# Variants of a minibinder against bacterial ribonuclease H

Target, bacterial ribonuclease H: MKKISLFCDGSSLGNPGSGGYCAILRFGSTERIVSGGMANATNNQMELLAVIEGLAALKEPCDVTLISDSSYVIKGINEWLDGWKRKNFAKVKNPEMWQRYLDVSKIHKVHGIWVRGHDGHAENEMCDKIAKEEATKIKLMES

Starting minibinder: QKGLTKEERIKRLSKIQDELIELAIEAGITDKKEFMEFAKELFASHGISEEEYERRYKKANELVFKKFLRVAKNPKDFV

All structures and binding outcomes here were predicted in silico, and none was measured.

## 1. Asparagine 74 to arginine

Binder Asn74, a loop residue that only grazed target Glu31 and Arg32, was changed to arginine. The candidate ranked about level with the parent sequence, which was retained. Arg74 formed a salt bridge with Glu31 and lay against target Arg32 and Ile33, but these contacts brought no evident net gain.

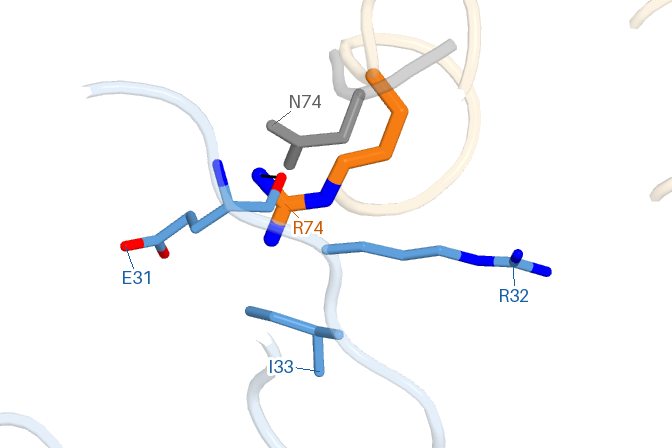
Asparagine 74 to arginine, with the old side chain gray, the new one orange, and target Glu31, Arg32 and Ile33 blue. Throughout, dashed lines are the polar contacts of just the one model drawn; the description keeps to bonds found in a majority of the models.

## 2. Lysine 6 to asparagine

In helix 1, binder Lys6, which rested against target Glu142, became asparagine. The calculation strongly disfavored the edit, and it was dropped. No reliable binding arrangement was predicted, so the new contacts were unknown. Asparagine may have been too short to reach Glu142.

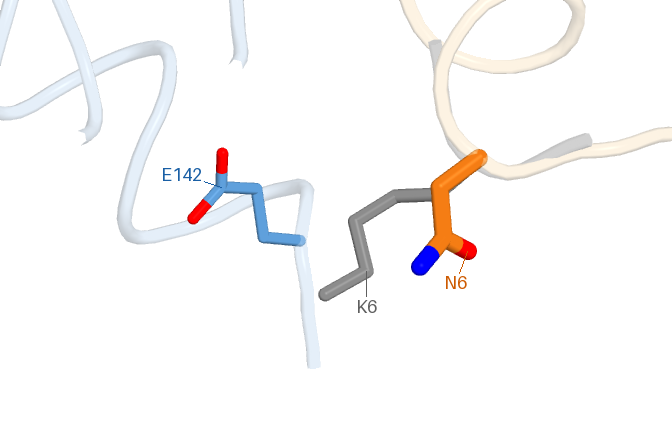
Lysine 6 to asparagine, superimposed on the parent pose, with target Glu142.

## 3. Glutamine 17 to asparagine and proline 75 to serine

This candidate shortened binder Gln17, which met target Lys137 and Met141 from helix 1, and replaced loop residue Pro75, which brushed target Arg32. It scored far below the parent sequence and was discarded. Asn17 scarcely reached either partner, and Ser75 only grazed target Glu31. Binder Tyr57 also lost its packing, and Lys66 and Asp77 their salt bridges. Shorter reach or a looser loop could have been responsible.

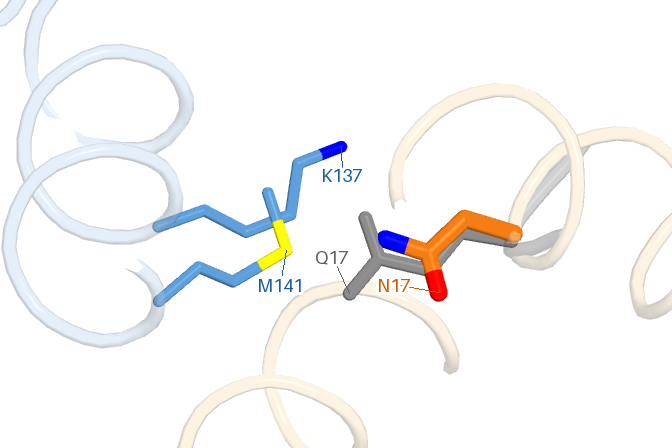
Glutamine 17 to asparagine, with target Lys137 and Met141.

## 4. Arginine 70 to lysine and aspartate 77 to serine

Two charged binder residues were edited together. Arg70 in helix 3 had contacted target Ile130 and paired with Glu133, while Asp77 in the loop had paired with target Lys59. The candidate ranked far lower and was not kept. It yielded no dependable pose. Disrupted salt bridges were a plausible cause, although neither edit could be singled out.

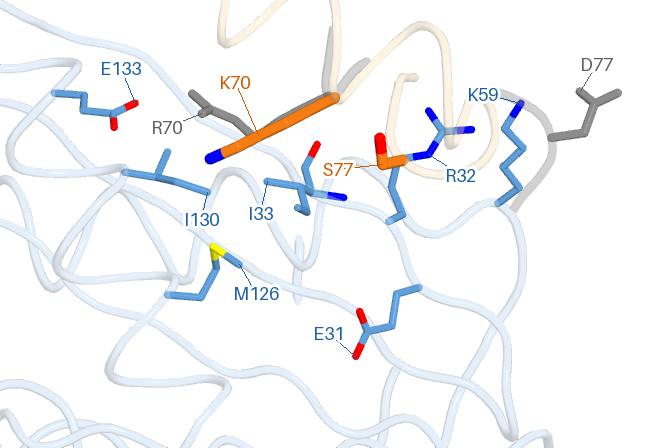
Arginine 70 to lysine and aspartate 77 to serine, superimposed on the parent pose, with target Glu31, Arg32, Ile33, Lys59, Met126, Ile130 and Glu133.

## 5. Lysine 67 to threonine

Threonine replaced binder Lys67 in helix 3, which hydrogen-bonded to the target's Ser35 backbone and paired with its Glu134, close to the like charge of Lys137. The edit was computed to be unfavorable and was dropped. Thr67 hydrogen-bonded to Lys137 instead, while binder Gln17 and Asp77 lost contacts. The forfeited interactions probably outweighed any relief of repulsion.

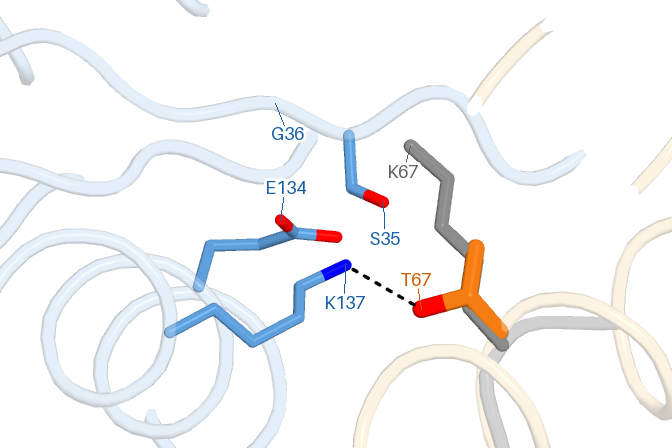
Lysine 67 to threonine, with target Ser35, Gly36, Glu134 and Lys137.

## 6. Glutamate 7 to aspartate

Binder Glu7 in helix 1, which leaned on target Asn40, was shortened to aspartate. This candidate scored below the parent sequence and was set aside. Asp7 only skimmed target Ala39 and Asn40, and binder Gln17 and Phe78 lost some packing. Because the charge was unchanged, reach was the likelier explanation.

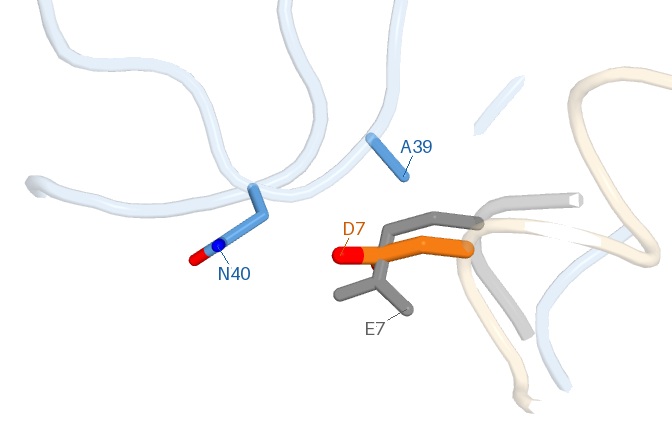
Glutamate 7 to aspartate, with target Ala39 and Asn40.

## 7. Asparagine 74 to glutamine

Binder Asn74, in marginal contact with target Glu31 and Arg32, was lengthened to glutamine. The candidate ranked far higher and became the parent sequence. Gln74 lay along target strand residues Arg32 and Ile33, hydrogen-bonding to Arg32 and to the Ile33 backbone. An amide can both donate and accept hydrogen bonds, and the backbone bond probably helped anchor the loop.

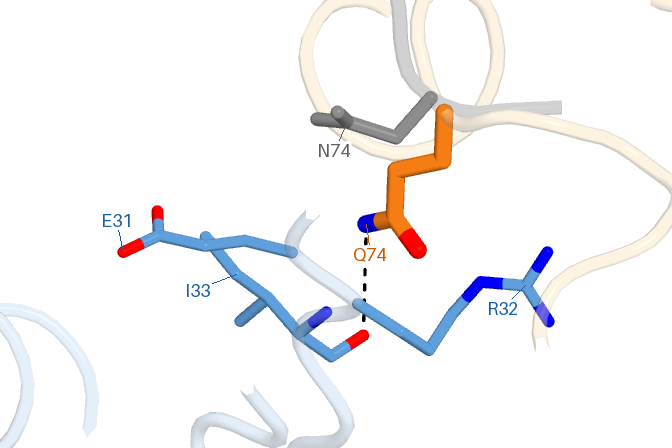
Asparagine 74 to glutamine, with target Glu31, Arg32 and Ile33.

## 8. Isoleucine 10 to lysine

Lysine replaced binder Ile10 in helix 1, which nestled among target Ala39, Ile138, Met141 and Glu142. Strongly disfavored by the calculation, the edit was discarded. Lys10 kept Ala39 and formed a salt bridge with Glu142 but left Ile138 and Met141, and binder Lys6 and Arg9 also lost contacts. An ion pair apparently could not make up for the hydrophobic packing.

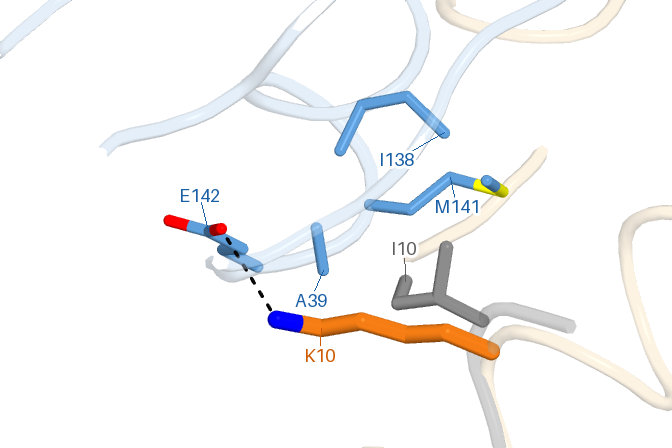
Isoleucine 10 to lysine, with target Ala39, Ile138, Met141 and Glu142.

## 9. Proline 75 to glutamate

Binder Pro75, whose backbone now hydrogen-bonded to target Arg32, became glutamate. The candidate ranked lower, and proline stayed. Glu75 rested on target Thr30 without that bond, suggesting that the rigid proline ring had helped orient the loop.

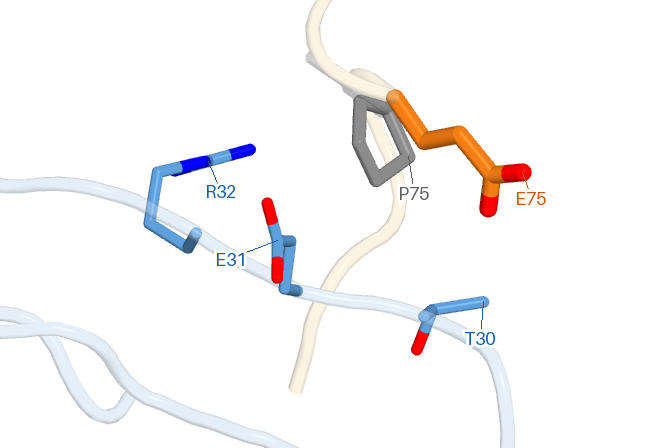
Proline 75 to glutamate, with target Thr30, Glu31 and Arg32.

## 10. Lysine 6 to glutamine

Binder Lys6, lying against target Glu142, was exchanged for glutamine. The ranking was essentially unchanged, so lysine remained. Gln6 preserved the contact. Together with the asparagine result, this suggested that length mattered more here than positive charge.

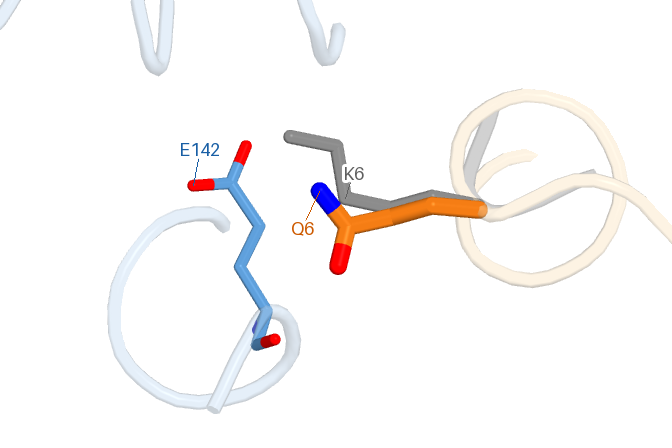
Lysine 6 to glutamine, with target Glu142.

## 11. Alanine 27 to lysine

Binder Ala27 in helix 1, which had no persistent contact with the target, became lysine. The candidate scored above the parent sequence and replaced it. Lys27 made no lasting contact either, so the interface contacts did not explain the gain.

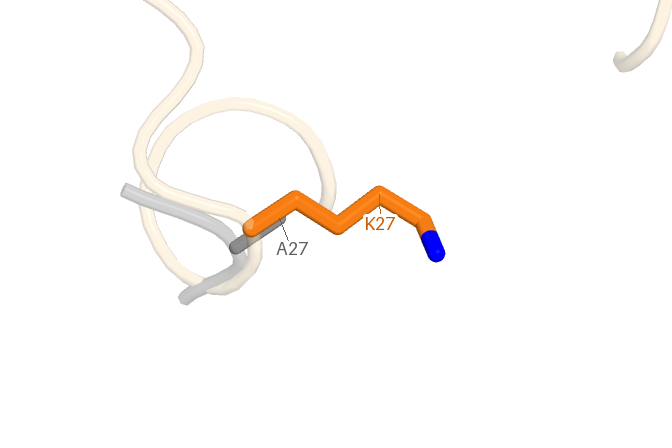
Alanine 27 to lysine, with no target residue near enough to draw.

## 12. Alanine 60 to glutamate

In helix 3, glutamate replaced binder Ala60, which sat against target Met141. The edit was computed to be highly unfavorable and was dropped. Glu60 contacted target Leu140 and Met141. Binder Leu13 gained packing on Met141, but Tyr57 lost it, and Glu7 and Ile10 lost theirs on target Asn40 and Ala39, respectively. A larger, charged side chain probably disturbed this nonpolar patch.

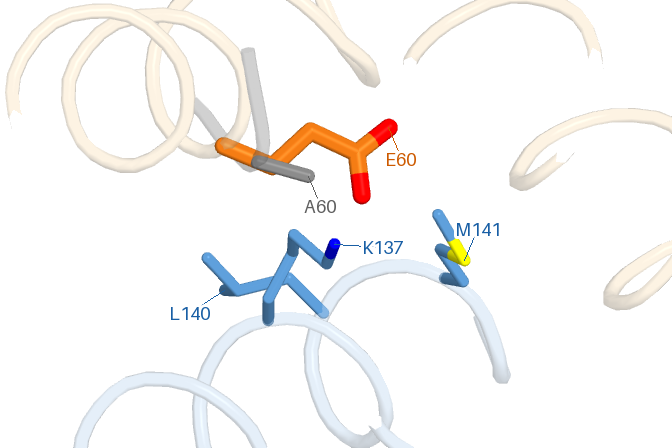
Alanine 60 to glutamate, with target Lys137, Leu140 and Met141.

## 13. Glutamine 74 to asparagine

Binder Gln74, which lay along target Arg32 and Ile33 and bonded to the Ile33 backbone, was returned to asparagine. The candidate scored about the same, and glutamine was kept. Unlike in the starting design, Asn74 now made the backbone bond and rested on Arg32, while the backbone of binder Lys76 gained a hydrogen bond to target Lys59. The bond to Ile33 may therefore have mattered more than which amide supplied it.

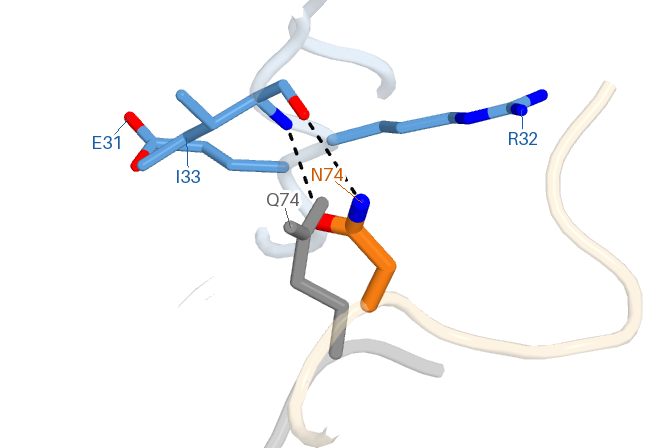
Glutamine 74 to asparagine, with target Glu31, Arg32 and Ile33.

## 14. Lysine 66 to asparagine

Asparagine replaced binder Lys66 in helix 3, which lay against target Glu133 in a salt bridge, near the like charge of target Lys129. The calculation favored neither version, and the parent sequence stood. Asn66 hydrogen-bonded to Glu133, which, along with reduced repulsion, may have offset the lost ion pair.

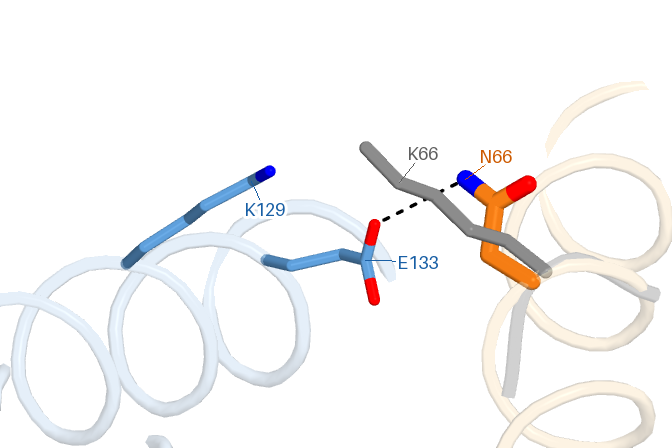
Lysine 66 to asparagine, with target Lys129 and Glu133.

## 15. Glutamine 74 to valine

Binder Gln74, with its packing on target Arg32 and Ile33 and its bond to the Ile33 backbone, was changed to valine. This candidate ranked lower and was not adopted. Val74 touched only Arg32, and binder Phe78 lost contact with target Arg26. Valine's inability to form a side-chain hydrogen bond was a likely cause.

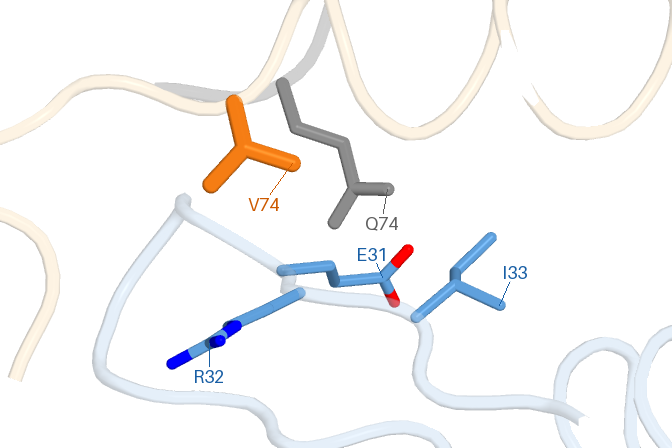
Glutamine 74 to valine, with target Glu31, Arg32 and Ile33.

## 16. Alanine 60 to aspartate

Binder Ala60, in contact with target Met141, became aspartate. The candidate scored far below the parent sequence, so alanine stayed. Asp60 met target Lys137 and Leu140 instead. Although binder Leu13 and Val64 gained contacts, Tyr57 again separated from Met141. Both acidic residues seemed to fit poorly, whether through size or charge.

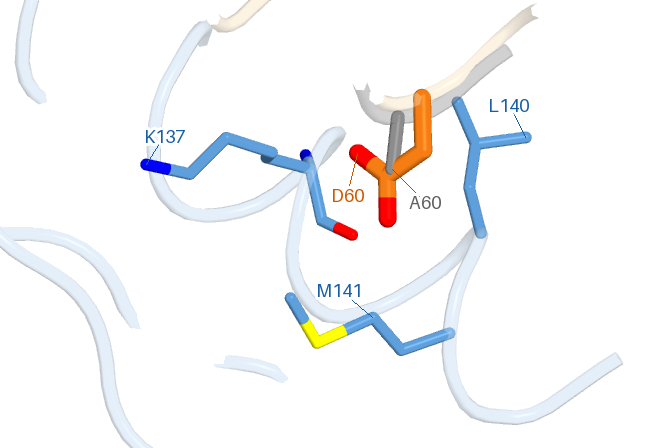
Alanine 60 to aspartate, with target Lys137, Leu140 and Met141.

## 17. Glutamine 74 to leucine

Leucine was substituted for binder Gln74, which contacted target Arg32 and Ile33 and bonded to the latter's backbone. The calculation disfavored the edit, and it was dropped. Leu74 kept the packing on both residues but lacked the hydrogen bond, supporting the inference that packing alone was insufficient.

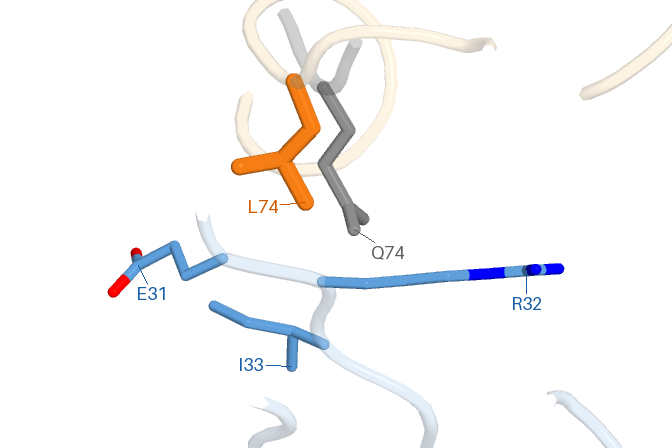
Glutamine 74 to leucine, with target Glu31, Arg32 and Ile33.

## 18. Leucine 13 to valine and serine 14 to leucine

Two neighbors in binder helix 1 were edited together. In the parent sequence, Leu13 only brushed target Met141, and Ser14 lightly touched target Ile138 and Met141. The pair was computed to be favorable, and both edits were carried forward. Val13 settled against Met141 and Leu14 against Ile138, although binder Glu7 lost a hydrogen bond to target Asn40. Fuller coverage of the hydrophobic patch probably helped, but neither edit was tested alone.

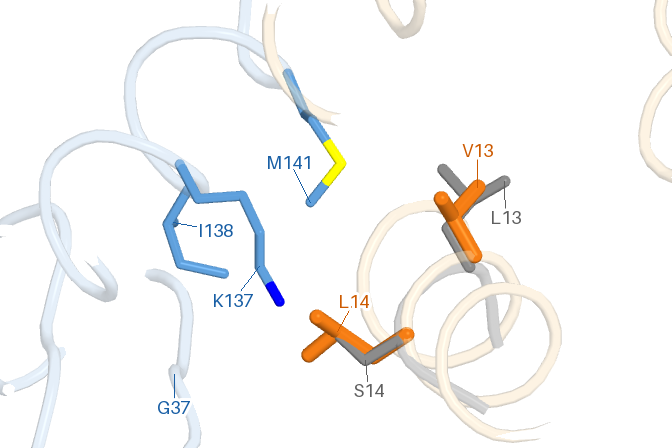
Leucine 13 to valine and serine 14 to leucine, with target Gly37, Lys137, Ile138 and Met141.

## 19. Glutamate 22 to lysine

Binder Glu22 in helix 1, which had no stable target contact, was changed to lysine. The candidate ranked about even with the parent sequence and was not adopted. Lys22 likewise found no consistent partner, which may explain why reversing the charge mattered little.

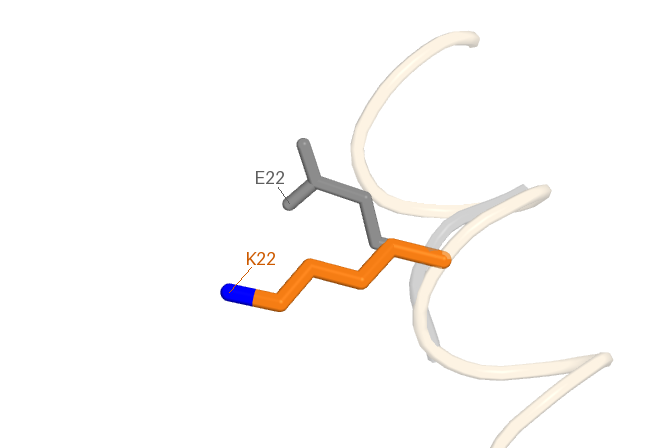
Glutamate 22 to lysine, with no target residue near enough to draw.

## The final design and what the predictions favored

Best design overall: QKGLTKEERIKRVLKIQDELIELAIEKGITDKKEFMEFAKELFASHGISEEEYERRYKKANELVFKKFLRVAKQPKDFV

This design ranked far above the start and had a confidently predicted interface. It carried leucine 13 to valine, serine 14 to leucine, alanine 27 to lysine and asparagine 74 to glutamine.

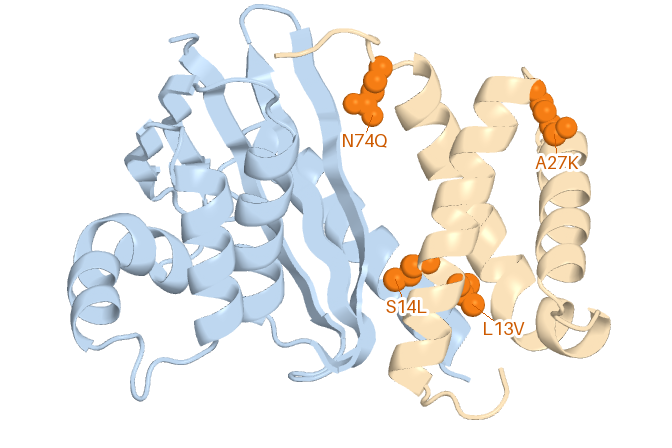
The final complex, with the target pale blue, the binder pale orange and side chains that differ from the start as orange spheres.

The predictions favored nonpolar coverage of target Ile138 and Met141, supplied by binder Ile10, Val13, Leu14, Tyr57 and the small Ala60. At the edge of this patch, longer polar side chains were preferred: lysine or glutamine at binder position 6 and glutamate at 7. Along helix 3, binder Lys67 and Arg70 complemented target Glu134 and Glu133, whereas position 66 tolerated a neutral hydrogen-bonding residue.

In the binder loop, the calculation favored an amide at position 74 bonded to the target's Ile33 backbone, followed by proline. Binder Phe78 and Val79 packed broadly around target Phe27, although neither was varied, and Lys27 of the binder was favored for no evident structural reason. The predictions argued against lysine at binder position 10, acidic residues at 60, nonpolar residues at 74, replacement of Pro75, and short side chains at 6, 7 and 67.